Scientist: The target is 3-hydroxyacyl-CoA dehydrogenase from Bacilli, with this sequence: MDKQWVILKDHVQDEWLDYNGHMNDAEYARVFSWAGFNWMKEVGFNDAFRRKHQYTIFTLESHICYLAEMKPNEAFEVSLQVLDYDKKRVHFFFQLFGSNGKRAATCEQILMGMDQKQRRPAPFPHELFEKIKHLAEQQAGLPRPKEVGQTIGIRRKDKQKDH

The starting nanobody is: EVQLVESGGGLVQPGGSLRLSCAASGFDFSYLHMSWVRQAPGKGLEWVATIGFFYSTTDYVDSVKGRFTISRDNAKKSLYLQMNSLRAEDTAVYYCAKVRYGKFGGEFFYRGQGTLVTVSS

Predicted structure:
């Protein structure tokens, strides 16, 4: 946890429950979105910053793995790991942890910086880039979770080659 | 269970200073963005300042920049607002708030009962 950034802590709310009495899958995605908003606020990427710089960030890809159910009122935290970055893109990996260290879900994202006037990709403003770089450097020793880079698909056993 | 208790308000002359405090309990204060919001007589709620918990990044509404300073002490579970060079338009009830995100992307402020600041000569 020293190198992990816990970017959000809360509890499962009653209004998030599905017909089975567990956290609805759409609410997992919402929690990861809130984690992203918290990151933006922490790095100073707010409405005023976006208007001043005529600059925004788009999510290009998001991939969620659902690993365990979350119960009513279950405490949780979301961690943020920078997997990679360049001048205009950042590769995030979020992990949702429930009670007893249970890993309940993951969210892998690619974000891209955008010039709003030109409506095209553009480098992160210097202040933002330095914060991404700093976090990535602090996290360089963290293992890459096994869900990183997974594609959606049915996993099948390897066919026997030799009889 | 969640409690936010504001204090430090009072009557002050224009140009004066006040320091507001907020004691928090019933939640994990060290992992939340914290805000001050205010409500002037007959007006809606206005966001004043926010402080982050990891980098302690601060942000302020333009009307208070350079005059107000938000700070926090995680060990004491306390949030502060140092208000300098006060003006009559700063007269309001000031609330300590934690941000809660709504189901449809809206932001909500869970807030305490507030503390009254009156700036008058």
């Amino acid at each position: 946890m020293d190198k992990q950034w816990v970017i959000l802590k809360d509890h499962v709310q009653d209004e998030w429950l599905d017909y089975n009495g567990h956290m609805n899958d759409a609410e997992y995605a919402r929690v990861f979105s809130w984690a992203g908003f918290n990151w933006m606020k922490e790095v100073g990427f707010n409405d005023a910053f976006r208007r001043k710089h005529q600059y925004t960030i788009f999510t290009l890809e998001s991939h969620i793995c659902y690993l365990a159910e979350m119960k009513p009122n279950e405490a949780f935290e979301v961690s943020l790991q920078v997997l990679d970055y360049d001048k205009k893109r950042v590769h995030f990996f979020f992990q949702l942890f429930g009670s007893n260290g249970k890993r309940a879900a993951t969210c892998e994202q690619i974000l891209m910086g955008m010039d709003q006037k030109q409506r095209r990709p553009a480098p992160f403003p210097h202040e933002l880039f330095e914060k991404i770089k700093h976090l990535a450097e602090q996290q360089a020793g963290l293992p890459r979770p096994k869900e990183v880079g997974q594609t959606i698909g049915i996993r099948r056993k390897d066919k026997q080659k030799d009889h | 269970e969640v409690q936010l208790v504001e204090s430090g308000g009072g009557l002050v002359q224009p140009g004066g200073s006040l320091r507001l405090s907020c004691a928090a309990s019933g939640f994990d204060f060290s992992y939340l963005h914290m805000s001050w919001v205010r409500q002037a007589p007959g007006k809606g709620l206005e966001w004043v300042a926010t402080i982050g918990f990891f980098y302690s990044t601060t942000d302020y509404v333009d009307s208070v920049k350079g005059r107000f300073t938000i700070s926090r002490d995680n060990a004491k579970k306390s949030l502060y607002l140092q208000m300098n060079s006060l003006r009559a338009e700063d007269t309001a009830v000031y609330y300590c708030a934690k941000v809660r995100y709504g189901k449809f992307g809206g932001e909500f402020f869970y807030r305490g009962q507030g503390t009254l600041v009156t700036v008058s000569s």

Colleague: None of these binders has been made or assayed, so every structure and binding effect is a prediction.

Scientist: Numbering sequentially along each chain, what does His33Tyr do in the binder's CDR1?

Colleague: It is predicted to weaken binding. His33 rests against the target's helical residues Asn38, Lys41 and Glu42, and hydrogen bonds to Glu42. The variant has no reliable pose, so I can only infer that the larger ring suits this spot less well.

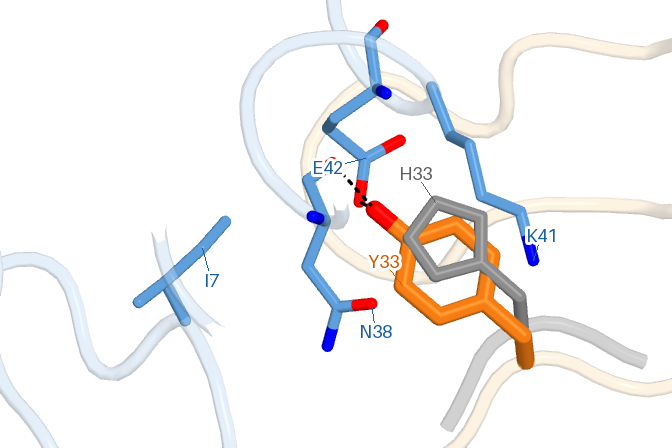
His33Tyr, with the old side chain gray, the new one orange, and target Ile7, Asn38, Lys41 and Glu42 blue. Here and below, any dashes link polar atoms that lie close in one sampled model; the text follows the consensus of the predictions, so the two can differ.

Scientist: And His33Lys?

Colleague: Predicted binding is weaker, so histidine stays. Lysine could in principle pair with target Glu42, but target Lys41 is nearby and might repel it. That is conjecture, since this variant's placement is uncertain.

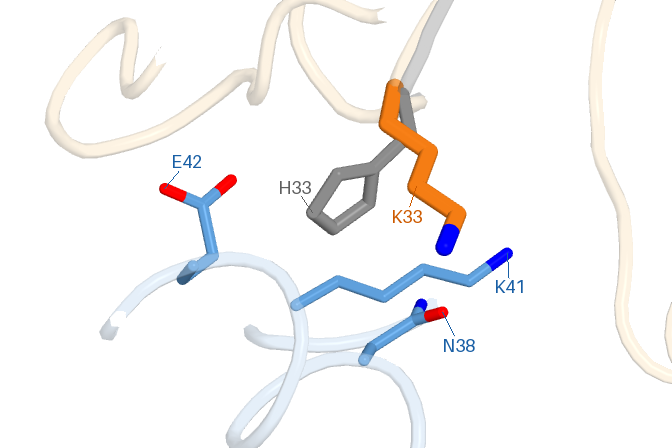
His33Lys laid onto the parent's pose, with target Asn38, Lys41 and Glu42.

Scientist: What about Phe54Ile/Ser56Asn in CDR2?

Colleague: The modelled interface improves, and this variant becomes the parent. Phe54 lies against target Trp5, whereas Ile54 packs against target Glu42 and keeps the backbone hydrogen bond to it. Residue 56 only grazes Glu42 either way. Binder Asp59 gains packing with target Asn46, while binder Phe53 loses its packing with Glu42. The smaller, branched isoleucine may fit better, but neither mutation can be credited alone.

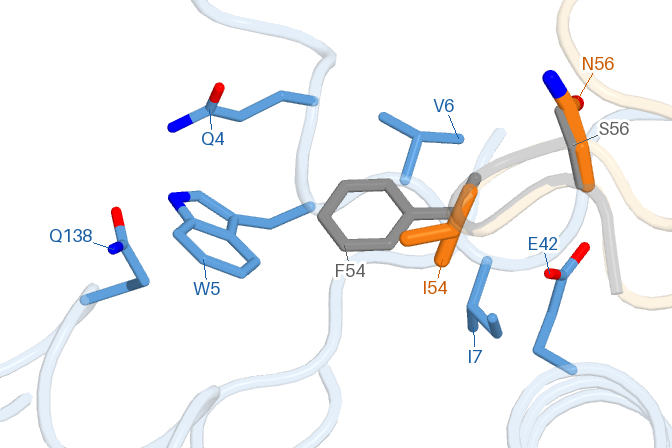
Phe54Ile/Ser56Asn, with target residues including Trp5, Ile7 and Glu42.

Scientist: How does Ile54Leu/Tyr55Trp compare with that parent?

Colleague: It is expected to hurt. Both parent residues hydrogen bond to target Glu42 through their backbones, and Tyr55 leans on target Lys131 and His134. Different branching or a bulkier ring might disturb that arrangement, though there is no trustworthy pose to show it.

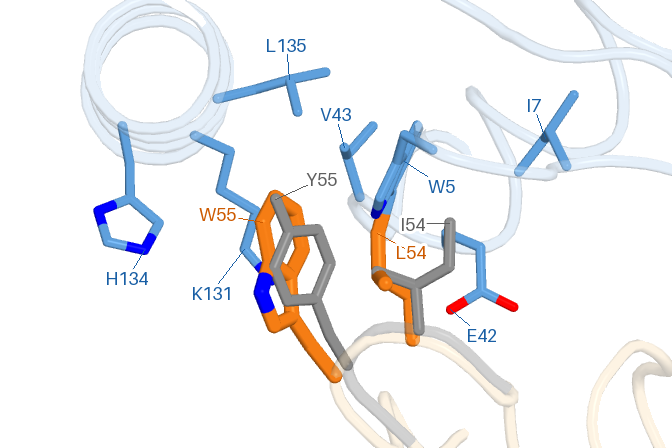
Ile54Leu/Tyr55Trp, with target residues including Glu42, Lys131 and His134.

Scientist: What happens with His33Trp/Gly52Arg, spanning CDR1 and CDR2?

Colleague: Predicted binding is much weaker. The pair replaces the histidine bonded to target Glu42 and puts a long side chain where glycine just brushes that glutamate. Crowding is plausible, but the new contacts are unresolved and either mutation could be responsible.

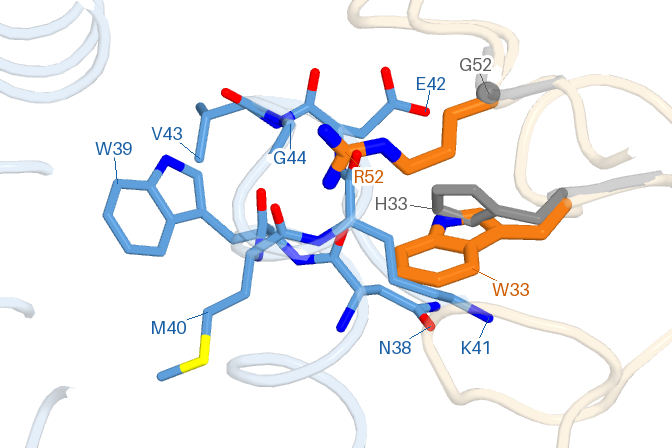
His33Trp/Gly52Arg laid onto the parent's pose, with target Asn38 through Gly44.

Scientist: And Phe53Arg/Asp59Gln in CDR2?

Colleague: The modelled interface deteriorates sharply, leaving no dependable pose. In the parent, Phe53 covers target Val6 and Ile7, and Asp59 hydrogen bonds to target Asn46. Arginine probably suits that nonpolar patch poorly, although glutamine may contribute to the loss.

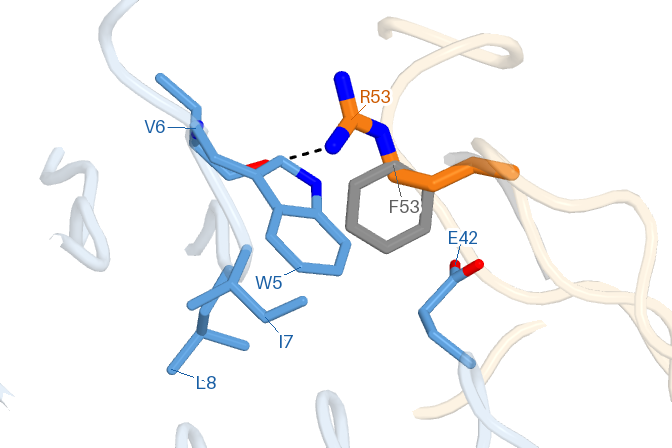
Phe53Arg, with target Trp5, Val6, Ile7, Leu8 and Glu42.

Scientist: What does Tyr55Gly do?

Colleague: It is predicted to weaken binding greatly. Glycine removes the ring that meets target Lys131 and His134, and its flexibility may loosen the backbone that bonds to target Glu42. This is inference, as the variant cannot be placed with confidence.

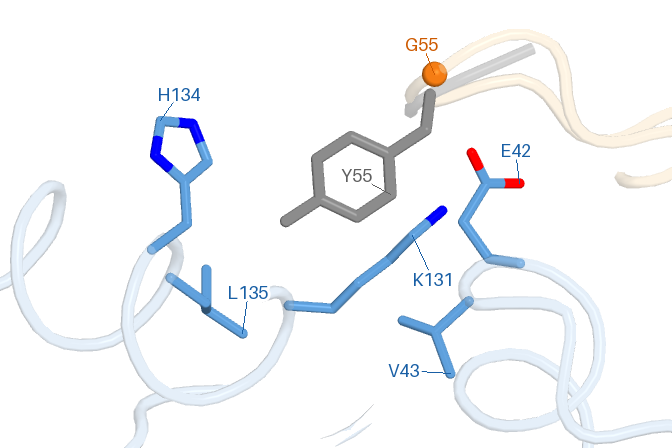
Tyr55Gly, with target Glu42, Val43, Lys131, His134 and Leu135.

Scientist: How about Leu32His in CDR1?

Colleague: Predicted binding is stronger, and the mutation is carried forward. Leucine scarcely reaches target Lys9, while histidine packs against it and hydrogen bonds to its backbone. Binder Lys98 also gains a salt bridge with target Asp10. A polar ring seems to suit this strand because it can engage backbone groups that leucine cannot.

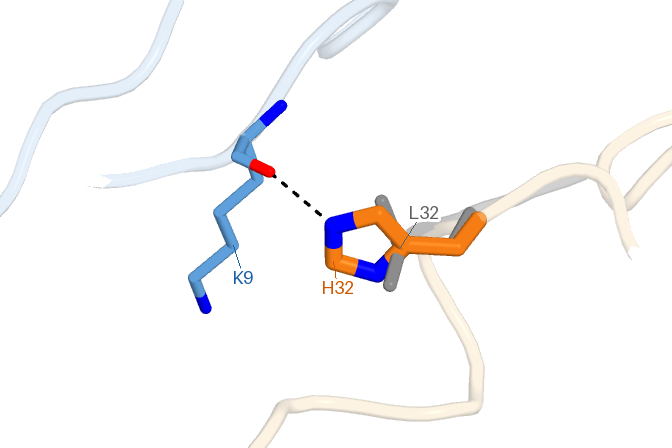
Leu32His, with target Lys9.

Scientist: What comes of Thr57Asn/Tyr101Gln, in CDR2 and CDR3?

Colleague: The pair is expected to hurt considerably. Residue 57 switches its hydrogen bond from the backbone of target Glu42 to that of Lys41. Tyr101 touches target Leu8 and Trp34 and bonds to Asn38; glutamine keeps Trp34 and adds Phe37 but gives up the others. Salt bridges from binder Lys98 to target Asp10 and from binder Arg100 to target Glu15 also disappear. Losing the aromatic ring may matter, but its effect is not isolated.

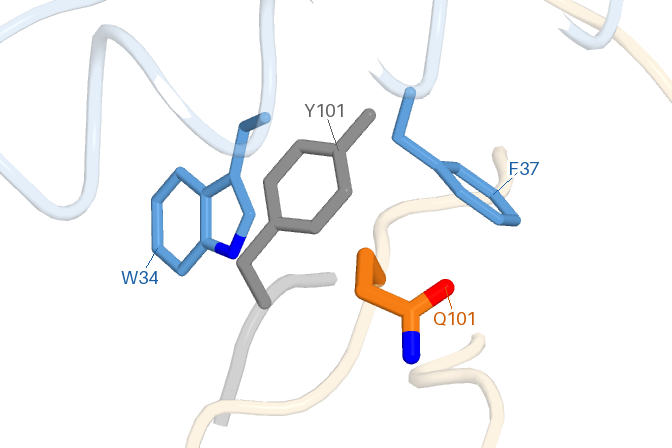
Tyr101Gln, with the parent laid onto the new pose beside target Trp34 and Phe37.

Scientist: And Asp59Leu in CDR2?

Colleague: It is predicted to weaken binding. Leucine contacts target Gly44 and Asn46 but cannot make aspartate's hydrogen bond to Asn46, and the binder's Lys98 and Arg100 salt bridges are lost here too. In this pose, that target loop appears to prefer aspartate's short polar group.

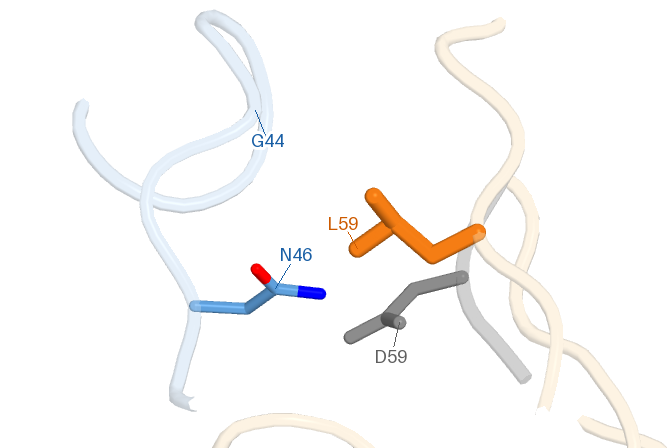
Asp59Leu, with target Gly44 and Asn46.

Scientist: What about Arg100Tyr in CDR3?

Colleague: Predicted binding is essentially unchanged, so the parent keeps arginine. Tyrosine trades the salt bridge with target Glu15 for a hydrogen bond and rests on target Gln13. Binder Ile54 and Tyr55 gain contact with target Trp39, while binder Lys98 loses its salt bridge and binder Tyr101 its bond to target Asn38. The gains and losses may simply cancel.

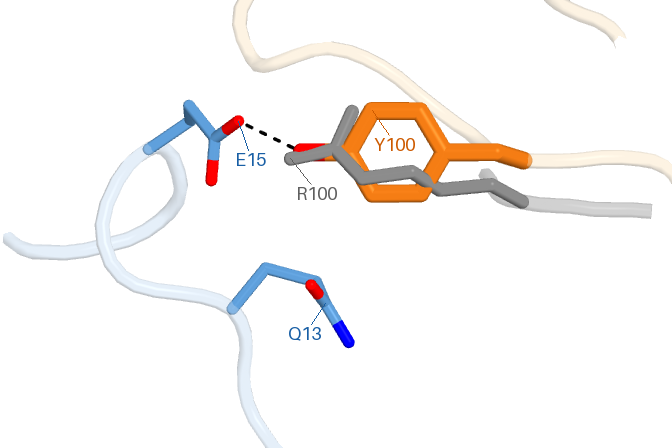
Arg100Tyr, with target Gln13 and Glu15.

Scientist: Further along CDR3, what does Phe109Asp do?

Colleague: It is predicted to strengthen binding greatly, giving a new parent. Neither residue holds a steady contact with the target, so local contacts don't explain the result. The pose shifts, however: binder Phe53 and Ile54 now meet target Asn38, and binder Tyr55 meets target Val43. The binder gives up His32's bond to target Lys9, Ile54's contact with target Trp5 and Lys98's salt bridge. Aspartate may act indirectly, by changing how CDR3 sits.

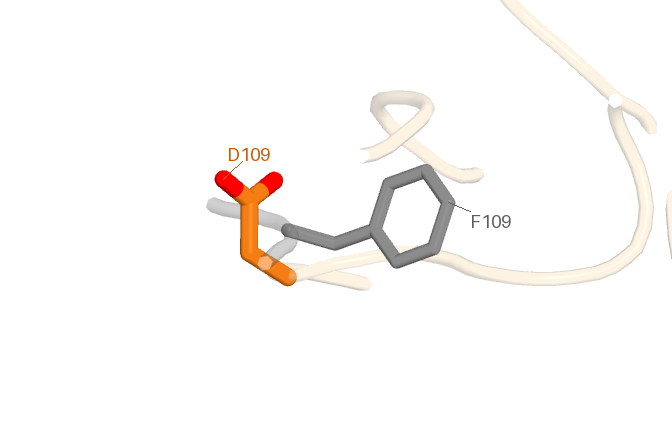
Phe109Asp, with no target residue close enough to be drawn.

Scientist: How does His33Tyr/Lys103Ser fare on that parent?

Colleague: Predicted binding is far weaker. Tyr33 still hydrogen bonds to target Glu42 and adds bonds to the target backbone at Asn38 and Glu42. In CDR3, Ser103 retains lysine's backbone bond to target Lys41. Yet binder residues 53 to 55 lose their packing on target Asn38 and Val43. The larger ring may displace CDR2, which would fit His33Tyr's result alone, though serine could share the blame.

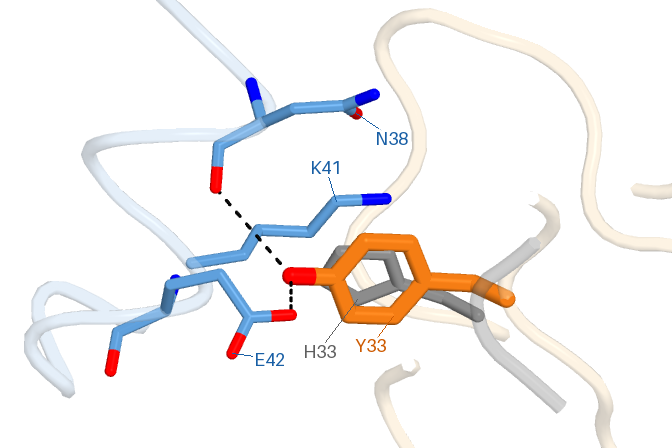
His33Tyr, with target Asn38, Lys41 and Glu42.

Scientist: And Gly102Leu in CDR3?

Colleague: The modelled interface deteriorates markedly. Glycine lightly touches target Trp34 and Phe37, and leucine only skims target Arg30 and Trp34. The binder shifts and gains contacts elsewhere, including a salt bridge from its Arg100 to target Asp10, but CDR2 again loses its packing on target Asn38 and Val43. Glycine probably permits a loop shape that leucine disfavors.

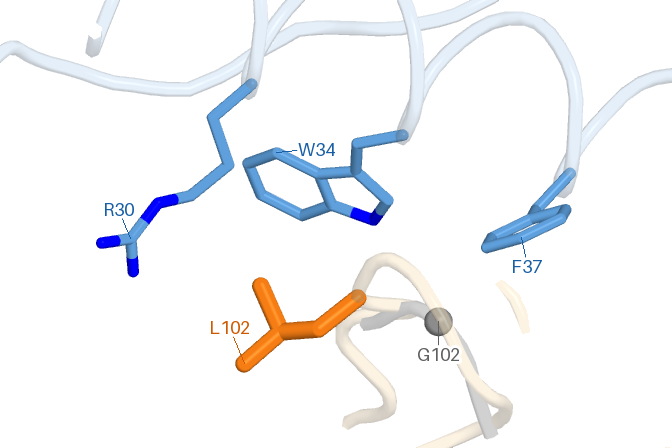
Gly102Leu, with target Arg30, Trp34 and Phe37.

Scientist: What does Phe104Leu do in the same loop?

Colleague: It is expected to hurt substantially. Phe104 lies against target Phe37, Lys41, Asn46, Asp47 and Arg50. Leucine keeps Phe37 and Asn46 and picks up target Met40 and Phe45, but loses the rest. A broad, flat ring apparently spans this surface better than a branched aliphatic side chain.

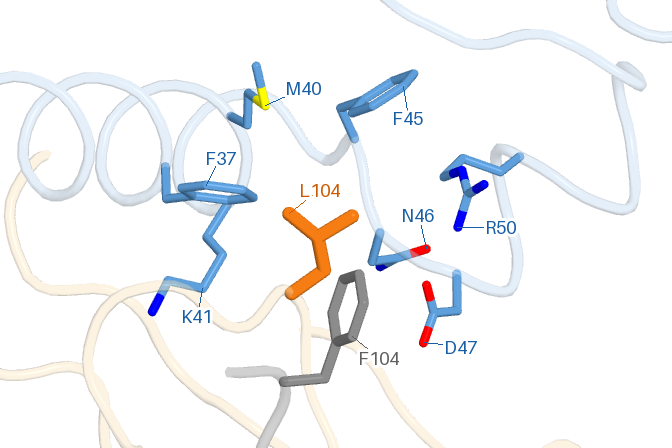
Phe104Leu, with target Phe37, Met40, Lys41, Phe45, Asn46, Asp47 and Arg50.

Scientist: Which design comes out best overall?

Colleague: The one carrying Leu32His/Phe54Ile/Ser56Asn/Phe109Asp, whose predicted binding is much stronger than the starting nanobody's. Its sequence is: EVQLVESGGGLVQPGGSLRLSCAASGFDFSYHHMSWVRQAPGKGLEWVATIGFIYNTTDYVDSVKGRFTISRDNAKKSLYLQMNSLRAEDTAVYYCAKVRYGKFGGEFDYRGQGTLVTVSS

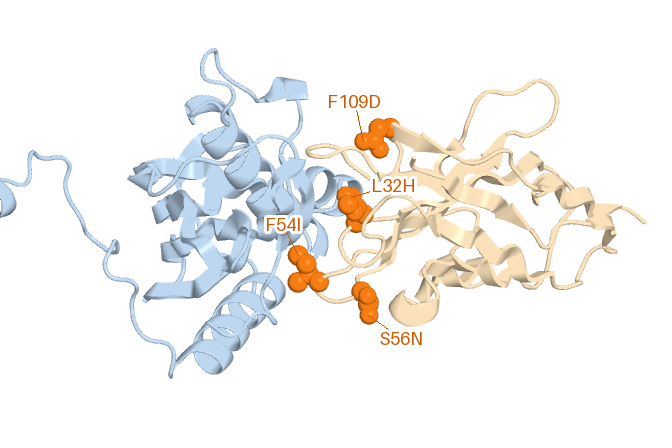
The whole final complex, with the target pale blue, the binder pale orange and the Leu32His/Phe54Ile/Ser56Asn/Phe109Asp side chains as orange spheres.

Scientist: So what does this target want from a binder?

Colleague: The predictions favor a close fit around the target helix from Trp34 to Glu42. In the best design's confidently modelled interface, target Glu42 is hydrogen bonded by binder His33, Thr57 and the backbone of residues 53 to 57. Nonpolar and aromatic side chains surround it: binder Phe53 and Ile54 against target Ile7 and Asn38, and binder Tyr55 against target Trp39 and Val43.

In CDR3, they favor aromatic rings, with Tyr101 reaching target Leu8, Asp10 and Trp34, and Phe104 spanning target Phe37, Lys41 and Arg50. Glycine at 102 and aspartate at 109 are preferred despite little or no contact. In CDR1, Asp28 forms a salt bridge with target Lys9, and Tyr31 packs against that lysine. Binder His32 and Asp59 are each favored over leucine, though their hydrogen bonds belong to the earlier pose.

The predictions argue against larger residues at binder position 33, leucine at 102, and removing the rings at 55 or 104. They also suggest that extra hydrogen bonds or salt bridges are a poor trade when CDR2 loses its packing against the target.